Substitutions at the interface between a nanobody and a clostridial HicB-like antitoxin

The surface covered by the nanobody combines β-strands, neighbouring loops and parts of helices, and it offers both exposed backbone and nonpolar side chains. It belongs to a HicB-like antitoxin domain-containing protein from Clostridia.

Target sequence: MYKENYDFPAIIINHSSDDYEIRIYDFKEVTVYDDNLDDCYSAIQEALEGEIYKYICLNKEIPKATSIEEISLDYNQTVFNIKINTEEAIKKSKRLGVIVPKEL

Starting nanobody sequence: EVQLVESGGGLVQAGGSLRLSCAASGFTLSGVWVGWYRQAPGKQRVVVASIDGFGKLYYPDSVKGRFTISRDNAKNTVYLQMNSLKPEDTAVYYCAKIGFEGYRPRMHWGQGTQVTVSS

Co-folded model of the target and the binder:
Amino acid sequence: MYKENYDFPAIIINHSSDDYEIRIYDFKEVTVYDDNLDDCYSAIQEALEGEIYKYICLNKEIPKATSIEEISLDYNQTVFNIKINTEEAIKKSKRLGVIVPKEL
Amino acid sequence: EVQLVESGGGLVQAGGSLRLSCAASGFTLSGVWVGWYRQAPGKQRVVVASIDGFGKLYYPDSVKGRFTISRDNAKNTVYLQMNSLKPEDTAVYYCAKIGFEGYRPRMHWGQGTQVTVSS
């Protein structure tokens, strides 16, 4: 059974004033880059929604979120929890045509 | 309204010291990621010191041991103590924070203060 909502730690990496990366700690392949932090946030939320959708479609257990307090950061990094609603993730991912692979 | 106002820049000889101040208003510094960036002519703006939301301090190797970031929560002010300054440290120095509007992160910048290190 899948939860109604998930929270995952996301790391903001500020390479320079116009060079942002956001990475989801517990999903190694979920990262985005943008020169605008707000756009970068929108993109990482969409990417994480798609990843959650793939797990659900494949009937796979979603990884347990790491506690923010356990994450080591570098000088150009900060961390926040990003919240994903399961129903919205499914709805958006179907609308966007997210391709579900045979395995993760 | 979030505001960050830097001061304390100026001209200094190599080997000298400067202390930069960043007066914050519109938010409380405790529990907030804050940092100092610098931008040398023709270069990108890069972070040189930061304090994370847990109060831990971070520095890149290029300034480690020479620069110290600190904050005074009573004065809502962030400091950058710069020692053993080199001509390579010449840059505009900016104070910055990451804040959140709801769940969305936003970067807030000060206007910058010039530091010039003469040889």

In the starting design, the binder's CDR1 and CDR2 loops lie along the target segment from I68 to T78. CDR3 reaches target strand residues and the helix bearing L37 to S42, while the framework meets target N14, S16, S17, Y75 and N76. All structures and effects on binding described here are computed, not measured. Each design carries one substitution in the binder and is compared with its parent, the best design up to that point.

1. I98T replaces a CDR3 isoleucine that rests against target T78. Predicted binding is reduced, and isoleucine stays. The model cannot place this variant reliably, so its contacts are unknown, but a smaller, more polar side chain may fill the space against the strand less well.

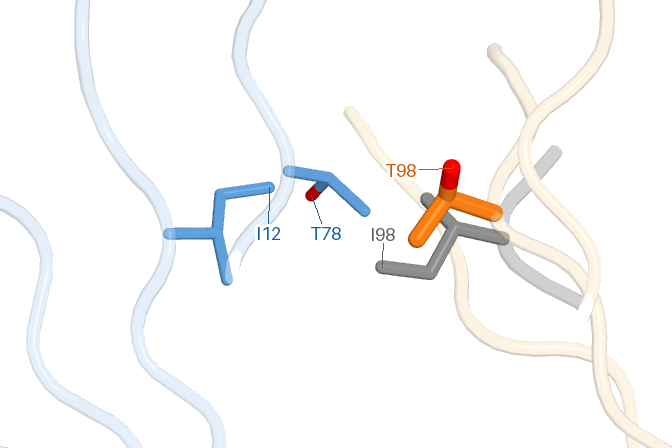
I98T beside target I12 and T78, with the old side chain in gray, the new one in orange and target residues in blue. Dashes in these pictures mark polar contacts in a single prediction; the text goes by what most predictions agree on, which may be fewer bonds.

2. G53Q adds a side chain in CDR2, where glycine has no lasting contact with the target. Predicted affinity increases, and this design becomes the parent. The glutamine forms hydrogen bonds with target T78 and the backbone of V79, probably anchoring the loop to a strand that glycine leaves unengaged.

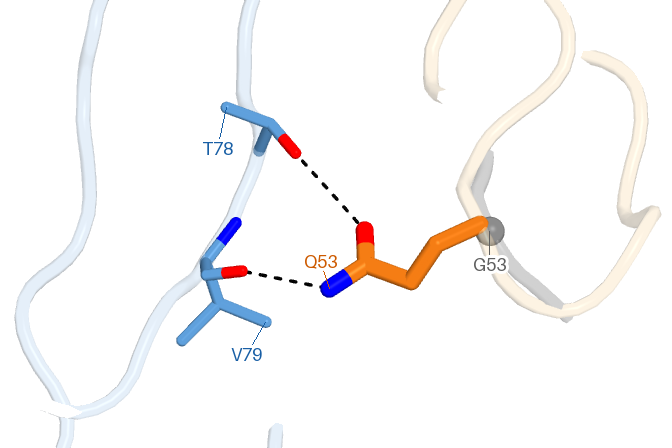
G53Q with target T78 and V79.

3. Y58K exchanges a CDR2 tyrosine lying along target loop residues L73, D74 and Y75 for lysine. The predicted effect is positive, and the substitution is carried forward. Lysine stays against target D74 and Y75 and donates a hydrogen bond to the L73 backbone. Its flexible chain seems to reach a carbonyl that the rigid ring does not.

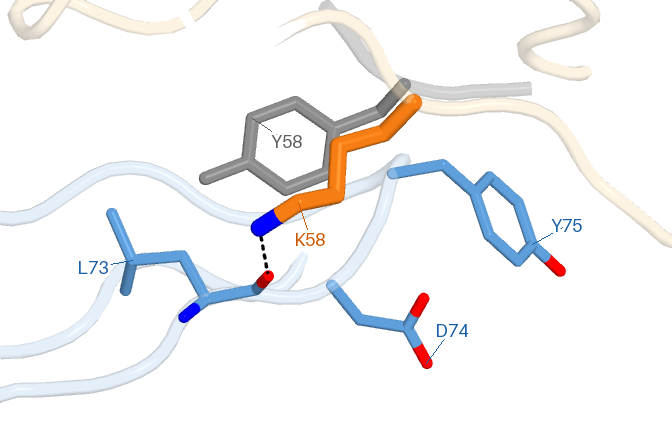
Y58K beside target L73, D74 and Y75.

4. Y103L puts leucine in place of a CDR3 tyrosine that contacts target K83. Predicted binding is essentially unchanged, so the parent is retained. Leucine only grazes target Y41 and F80, which suggests that the tyrosine's contact contributes little.

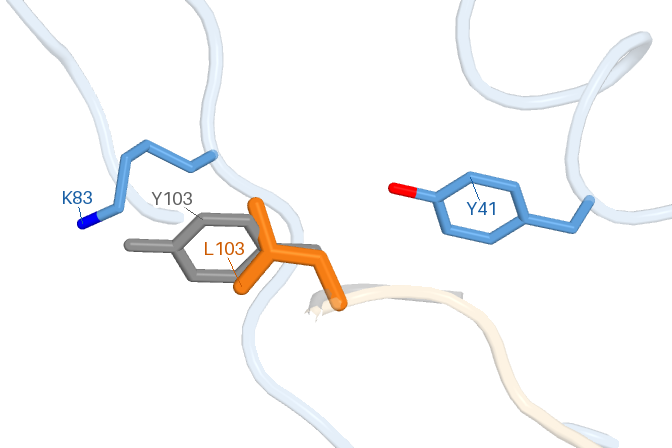
Y103L with target Y41 and K83.

5. S50Y introduces an aromatic ring in CDR2, where serine is hydrogen-bonded to the backbone of target Y75. By the model, this design is far less likely to bind, and it is set aside. No dependable arrangement of the complex emerges. Tyrosine is plausibly too bulky for a position so near the target backbone, and would forfeit the serine's bond as well.

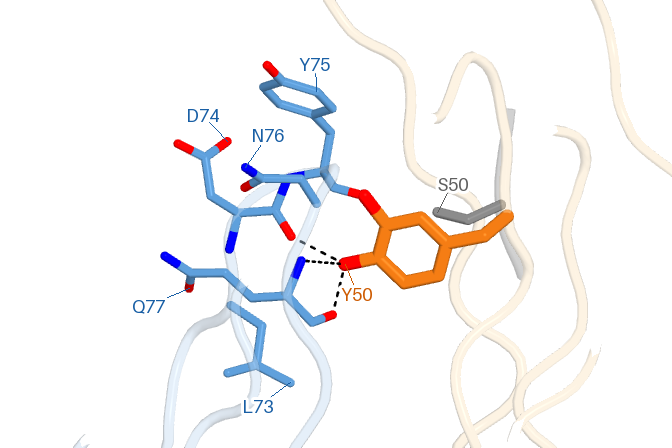
S50Y with target residues L73 through Q77.

6. K58V places valine at the CDR2 position where lysine bonds to the backbone of target L73 and touches D74 and Y75. Predicted affinity decreases, and lysine is kept. Valine still meets target D74 and Y75, but its side chain cannot donate a hydrogen bond, which is the likely cost.

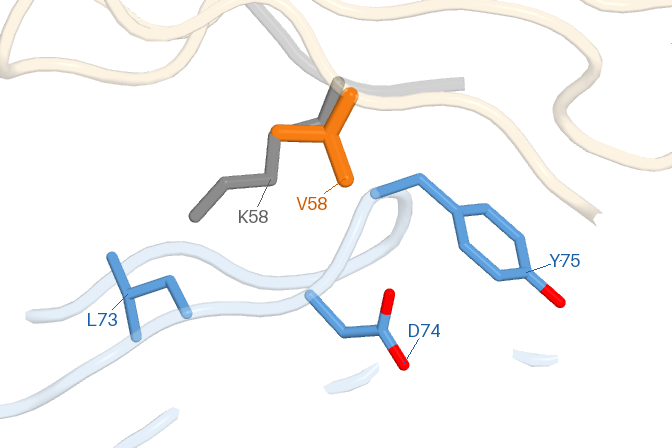
K58V near target L73, D74 and Y75.

7. M107E converts a CDR3 methionine that leans on target Y20 into glutamate. The predicted effect is negative, and the parent stands. Glutamate forms a hydrogen bond with target Y20 and contacts L37. Elsewhere, binder R106 gains a salt bridge to target D38, and binder Y103 trades its contact with target K83 for a backbone hydrogen bond with Y41. The penalty for holding a charge beside a nonpolar leucine may outweigh these added bonds.

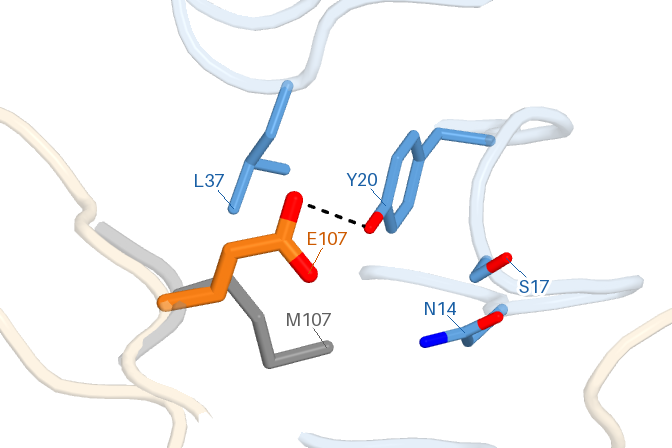
M107E among target N14, S17, Y20 and L37.

8. R104Y replaces a CDR3 arginine that forms a salt bridge with target D38, makes hydrogen bonds to the D38 backbone and S42, and lies against Y41. Predicted binding is reduced, so arginine remains. Tyrosine touches target D38 and Y41 without those polar bonds, and binder Y103 leaves target K83. Binder R106 picks up a salt bridge to target D38, but this apparently cannot replace the arginine's hold on the helix.

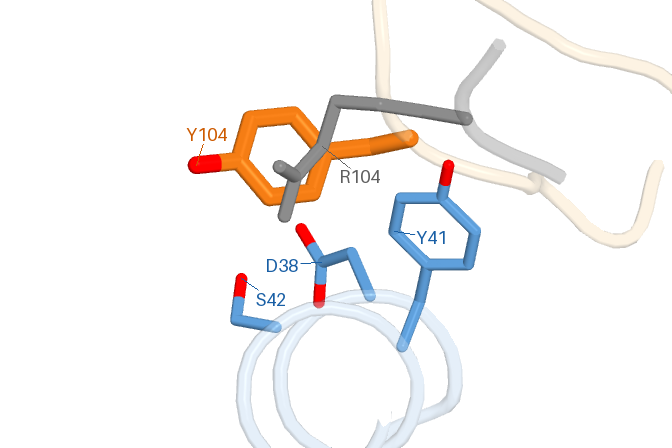
R104Y with target D38, Y41 and S42.

9. Y59M alters a CDR2 tyrosine that only brushes target Y75. The model finds this design about as likely to bind as the parent, and it is not adopted. Methionine makes the same marginal contact, consistent with a position at the fringe of the interface.

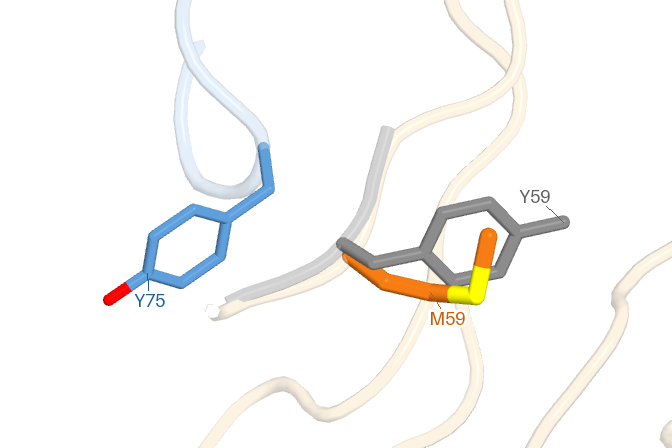
Y59M near target Y75.

10. K58R swaps one basic residue for another in CDR2, where lysine bonds to the backbone of target L73 and lies beside D74 and Y75. The predicted effect is neutral, and lysine stays. Arginine preserves these interactions and also rests against target L73. Either long hydrogen-bond donor therefore appears to serve.

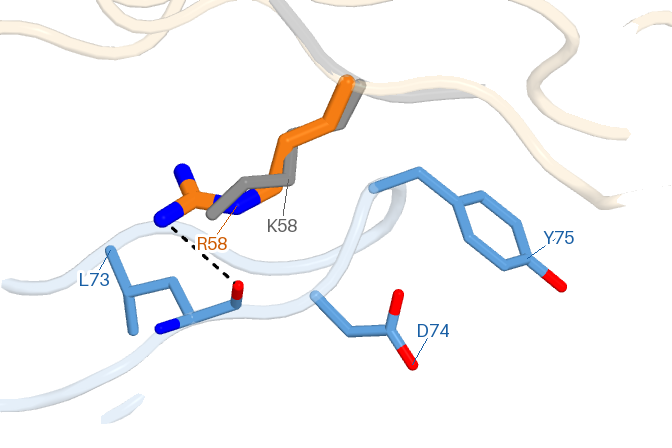
K58R with target L73, D74 and Y75.

11. W33E substitutes glutamate for a CDR1 tryptophan that donates a hydrogen bond to the backbone of target Q77 and covers T78. Predicted affinity decreases, and tryptophan is retained. Glutamate touches and hydrogen-bonds to target T78, but the backbone bond disappears, as does the bond from binder Q53 to T78. Binder Y37 also loses packing against target N14, while binder M107 gains contact with target L37. Glutamate probably fails to replace the indole as a donor and may compete with the glutamine.

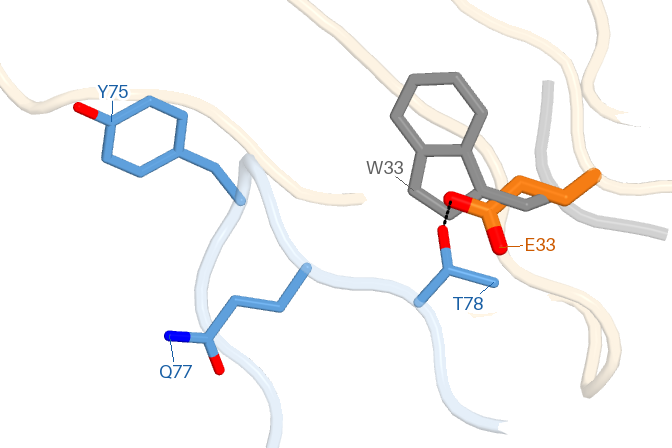
W33E beside target Y75, Q77 and T78.

12. R104T puts threonine in place of the CDR3 arginine that engages target D38, Y41 and S42. By the model, the design is less likely to bind, and it is dropped. Threonine reaches only target Y41, with which binder Y103 gains a backbone hydrogen bond. As with tyrosine at this position, the missing charge and hydrogen bonds are the probable cause.

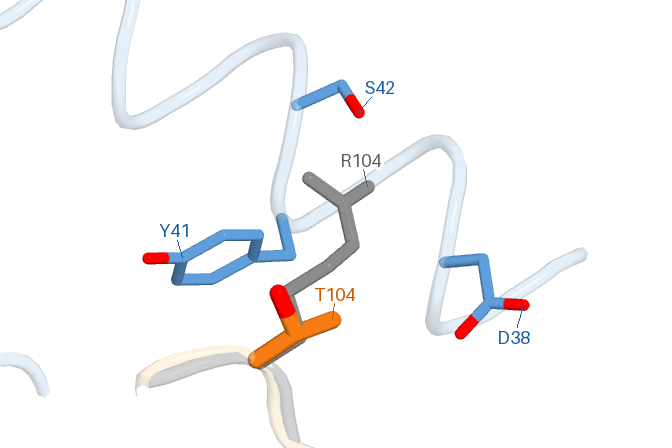
R104T near target D38, Y41 and S42.

13. I98L changes the branching of the CDR3 isoleucine next to target T78. Predicted affinity is about the same, and the parent is kept. Leucine contacts both target T78 and I12. Taken with the threonine variant, this suggests that nonpolar bulk matters more here than exact shape.

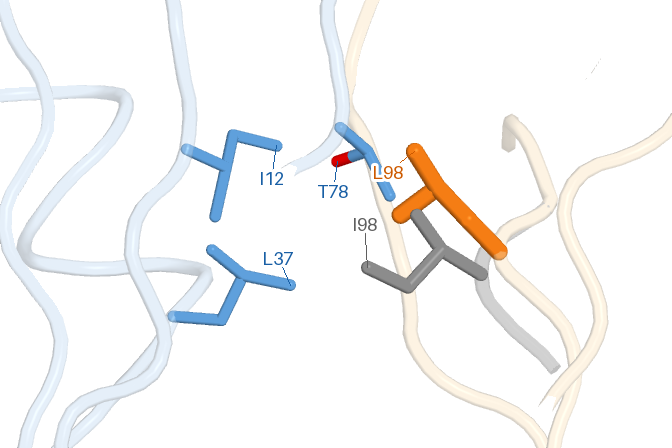
I98L among target I12, L37 and T78.

14. Y103I exchanges the CDR3 tyrosine adjoining target K83 for isoleucine. Predicted binding is effectively unchanged, and tyrosine remains. Isoleucine settles against target Y41 instead. Since leucine is tolerated too, the interface does not seem to depend on this ring.

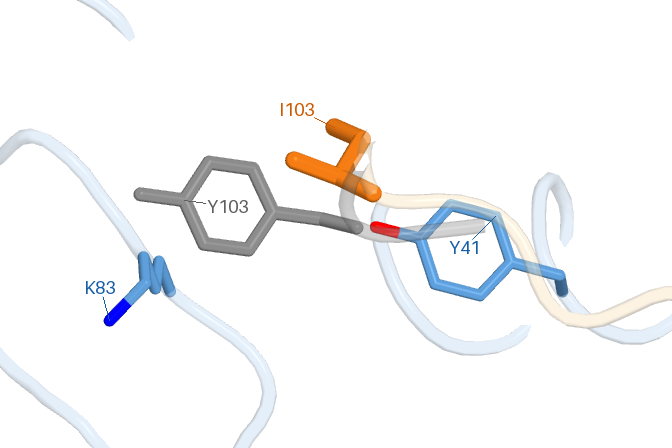
Y103I with target Y41 and K83.

15. F100L replaces a CDR3 phenylalanine that sits against target F80. Predicted binding is improved, making this design the new parent. Leucine keeps that contact, while binder Y103 and P105 lose theirs with target K83 and L37, respectively. The contacts do not explain the gain, although a smaller side chain might let the loop sit more comfortably.

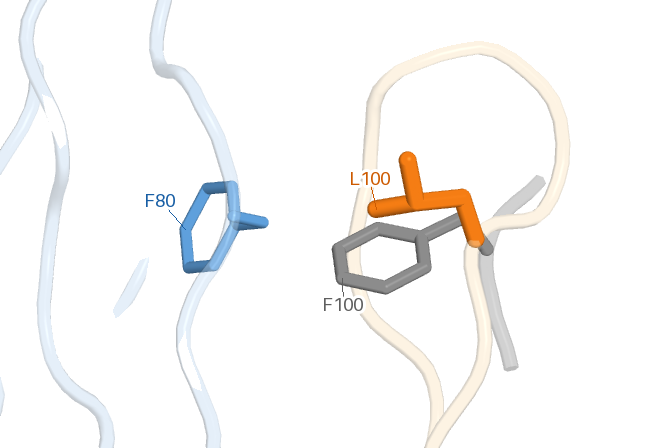
F100L beside target F80.

16. M107I installs isoleucine where the CDR3 methionine meets target Y20. By the model, this design is more likely to bind, and it succeeds the parent. Isoleucine lies against target L37 instead. A compact, less flexible hydrocarbon side chain plausibly makes a better partner for that leucine.

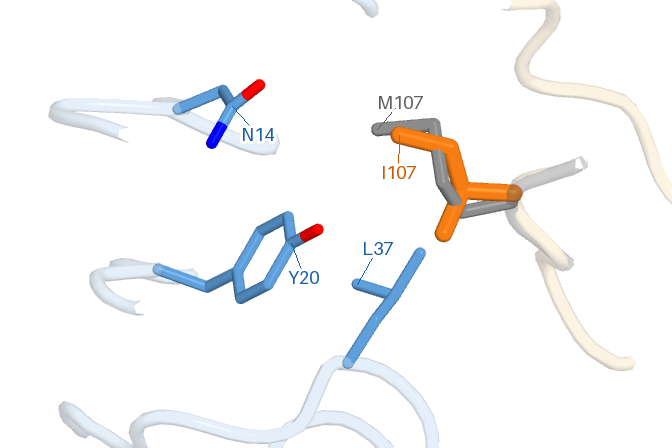
M107I with target N14, Y20 and L37.

17. I107N turns that CDR3 isoleucine, in contact with target L37, into asparagine. Predicted affinity decreases sharply, and isoleucine is kept. Asparagine still touches target L37 and adds a hydrogen bond to Y20, much as glutamate does. Both results suggest that this bond cannot repay the cost of removing a polar group from water.

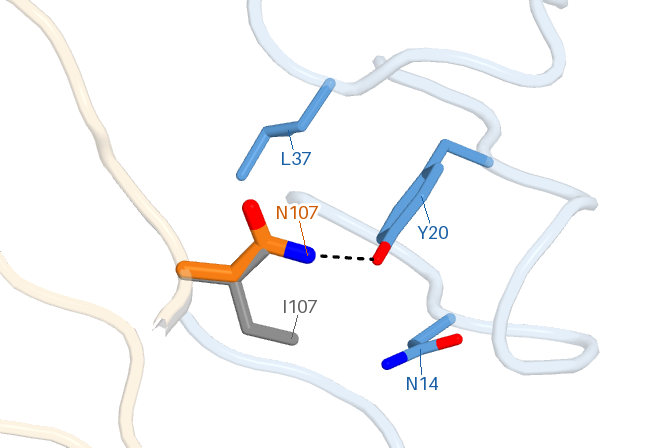
I107N near target N14, Y20 and L37.

18. K58Y returns the starting tyrosine to CDR2, in place of the lysine that bonds to the backbone of target L73 and contacts D74 and Y75. The predicted effect is negative, so lysine remains. Tyrosine lies along the same target residues without the hydrogen bond, and binder Q53 gains packing against target V79. Every variant at this position fits the inference that the backbone bond is worth more than extra surface contact.

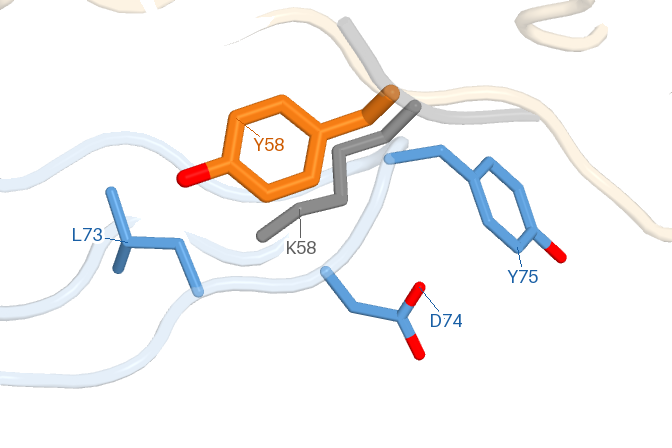
K58Y with target L73, D74 and Y75.

The best design overall is design 16, which combines G53Q, Y58K, F100L and M107I. Its predicted binding is greatly improved over that of the starting nanobody, and its interface is modelled with confidence.

Final nanobody sequence: EVQLVESGGGLVQAGGSLRLSCAASGFTLSGVWVGWYRQAPGKQRVVVASIDQFGKLKYPDSVKGRFTISRDNAKNTVYLQMNSLKPEDTAVYYCAKIGLEGYRPRIHWGQGTQVTVSS

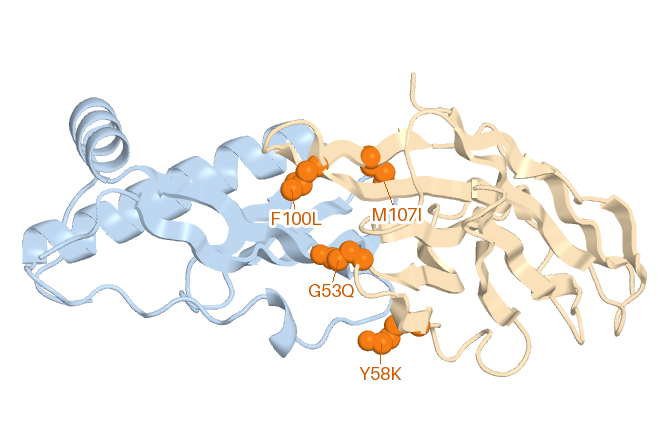
The final complex, with the target in pale blue, the binder in pale orange and side chains that differ from the start as orange spheres.

Against this target, the predictions favor a binder that forms hydrogen bonds with the exposed backbone from L73 to V79. The preferred binder residues are tryptophan at 33, a small serine at 50, glutamine at 53 and a long donor, lysine or arginine, at 58. On the helix, they favor binder R104, which joins a salt bridge with target D38 to hydrogen bonds with its backbone and with S42. Framework contacts around target N14, S16, S17 and Y75 persist in the final design, but their contribution is untested.

The rest of the modelled CDR3 interface leans on aliphatic side chains: isoleucine or leucine at binder 98 against target T78, leucine at 100 against target F80, and isoleucine at 107 against target L37. Binder positions 59 and 103 tolerate the replacements tried. The predictions argue against a bulky ring at binder 50, glutamate at 33, valine or tyrosine at 58, loss of the arginine at 104, and polar residues at 98 or 107, even when the residue at 107 gains a hydrogen bond.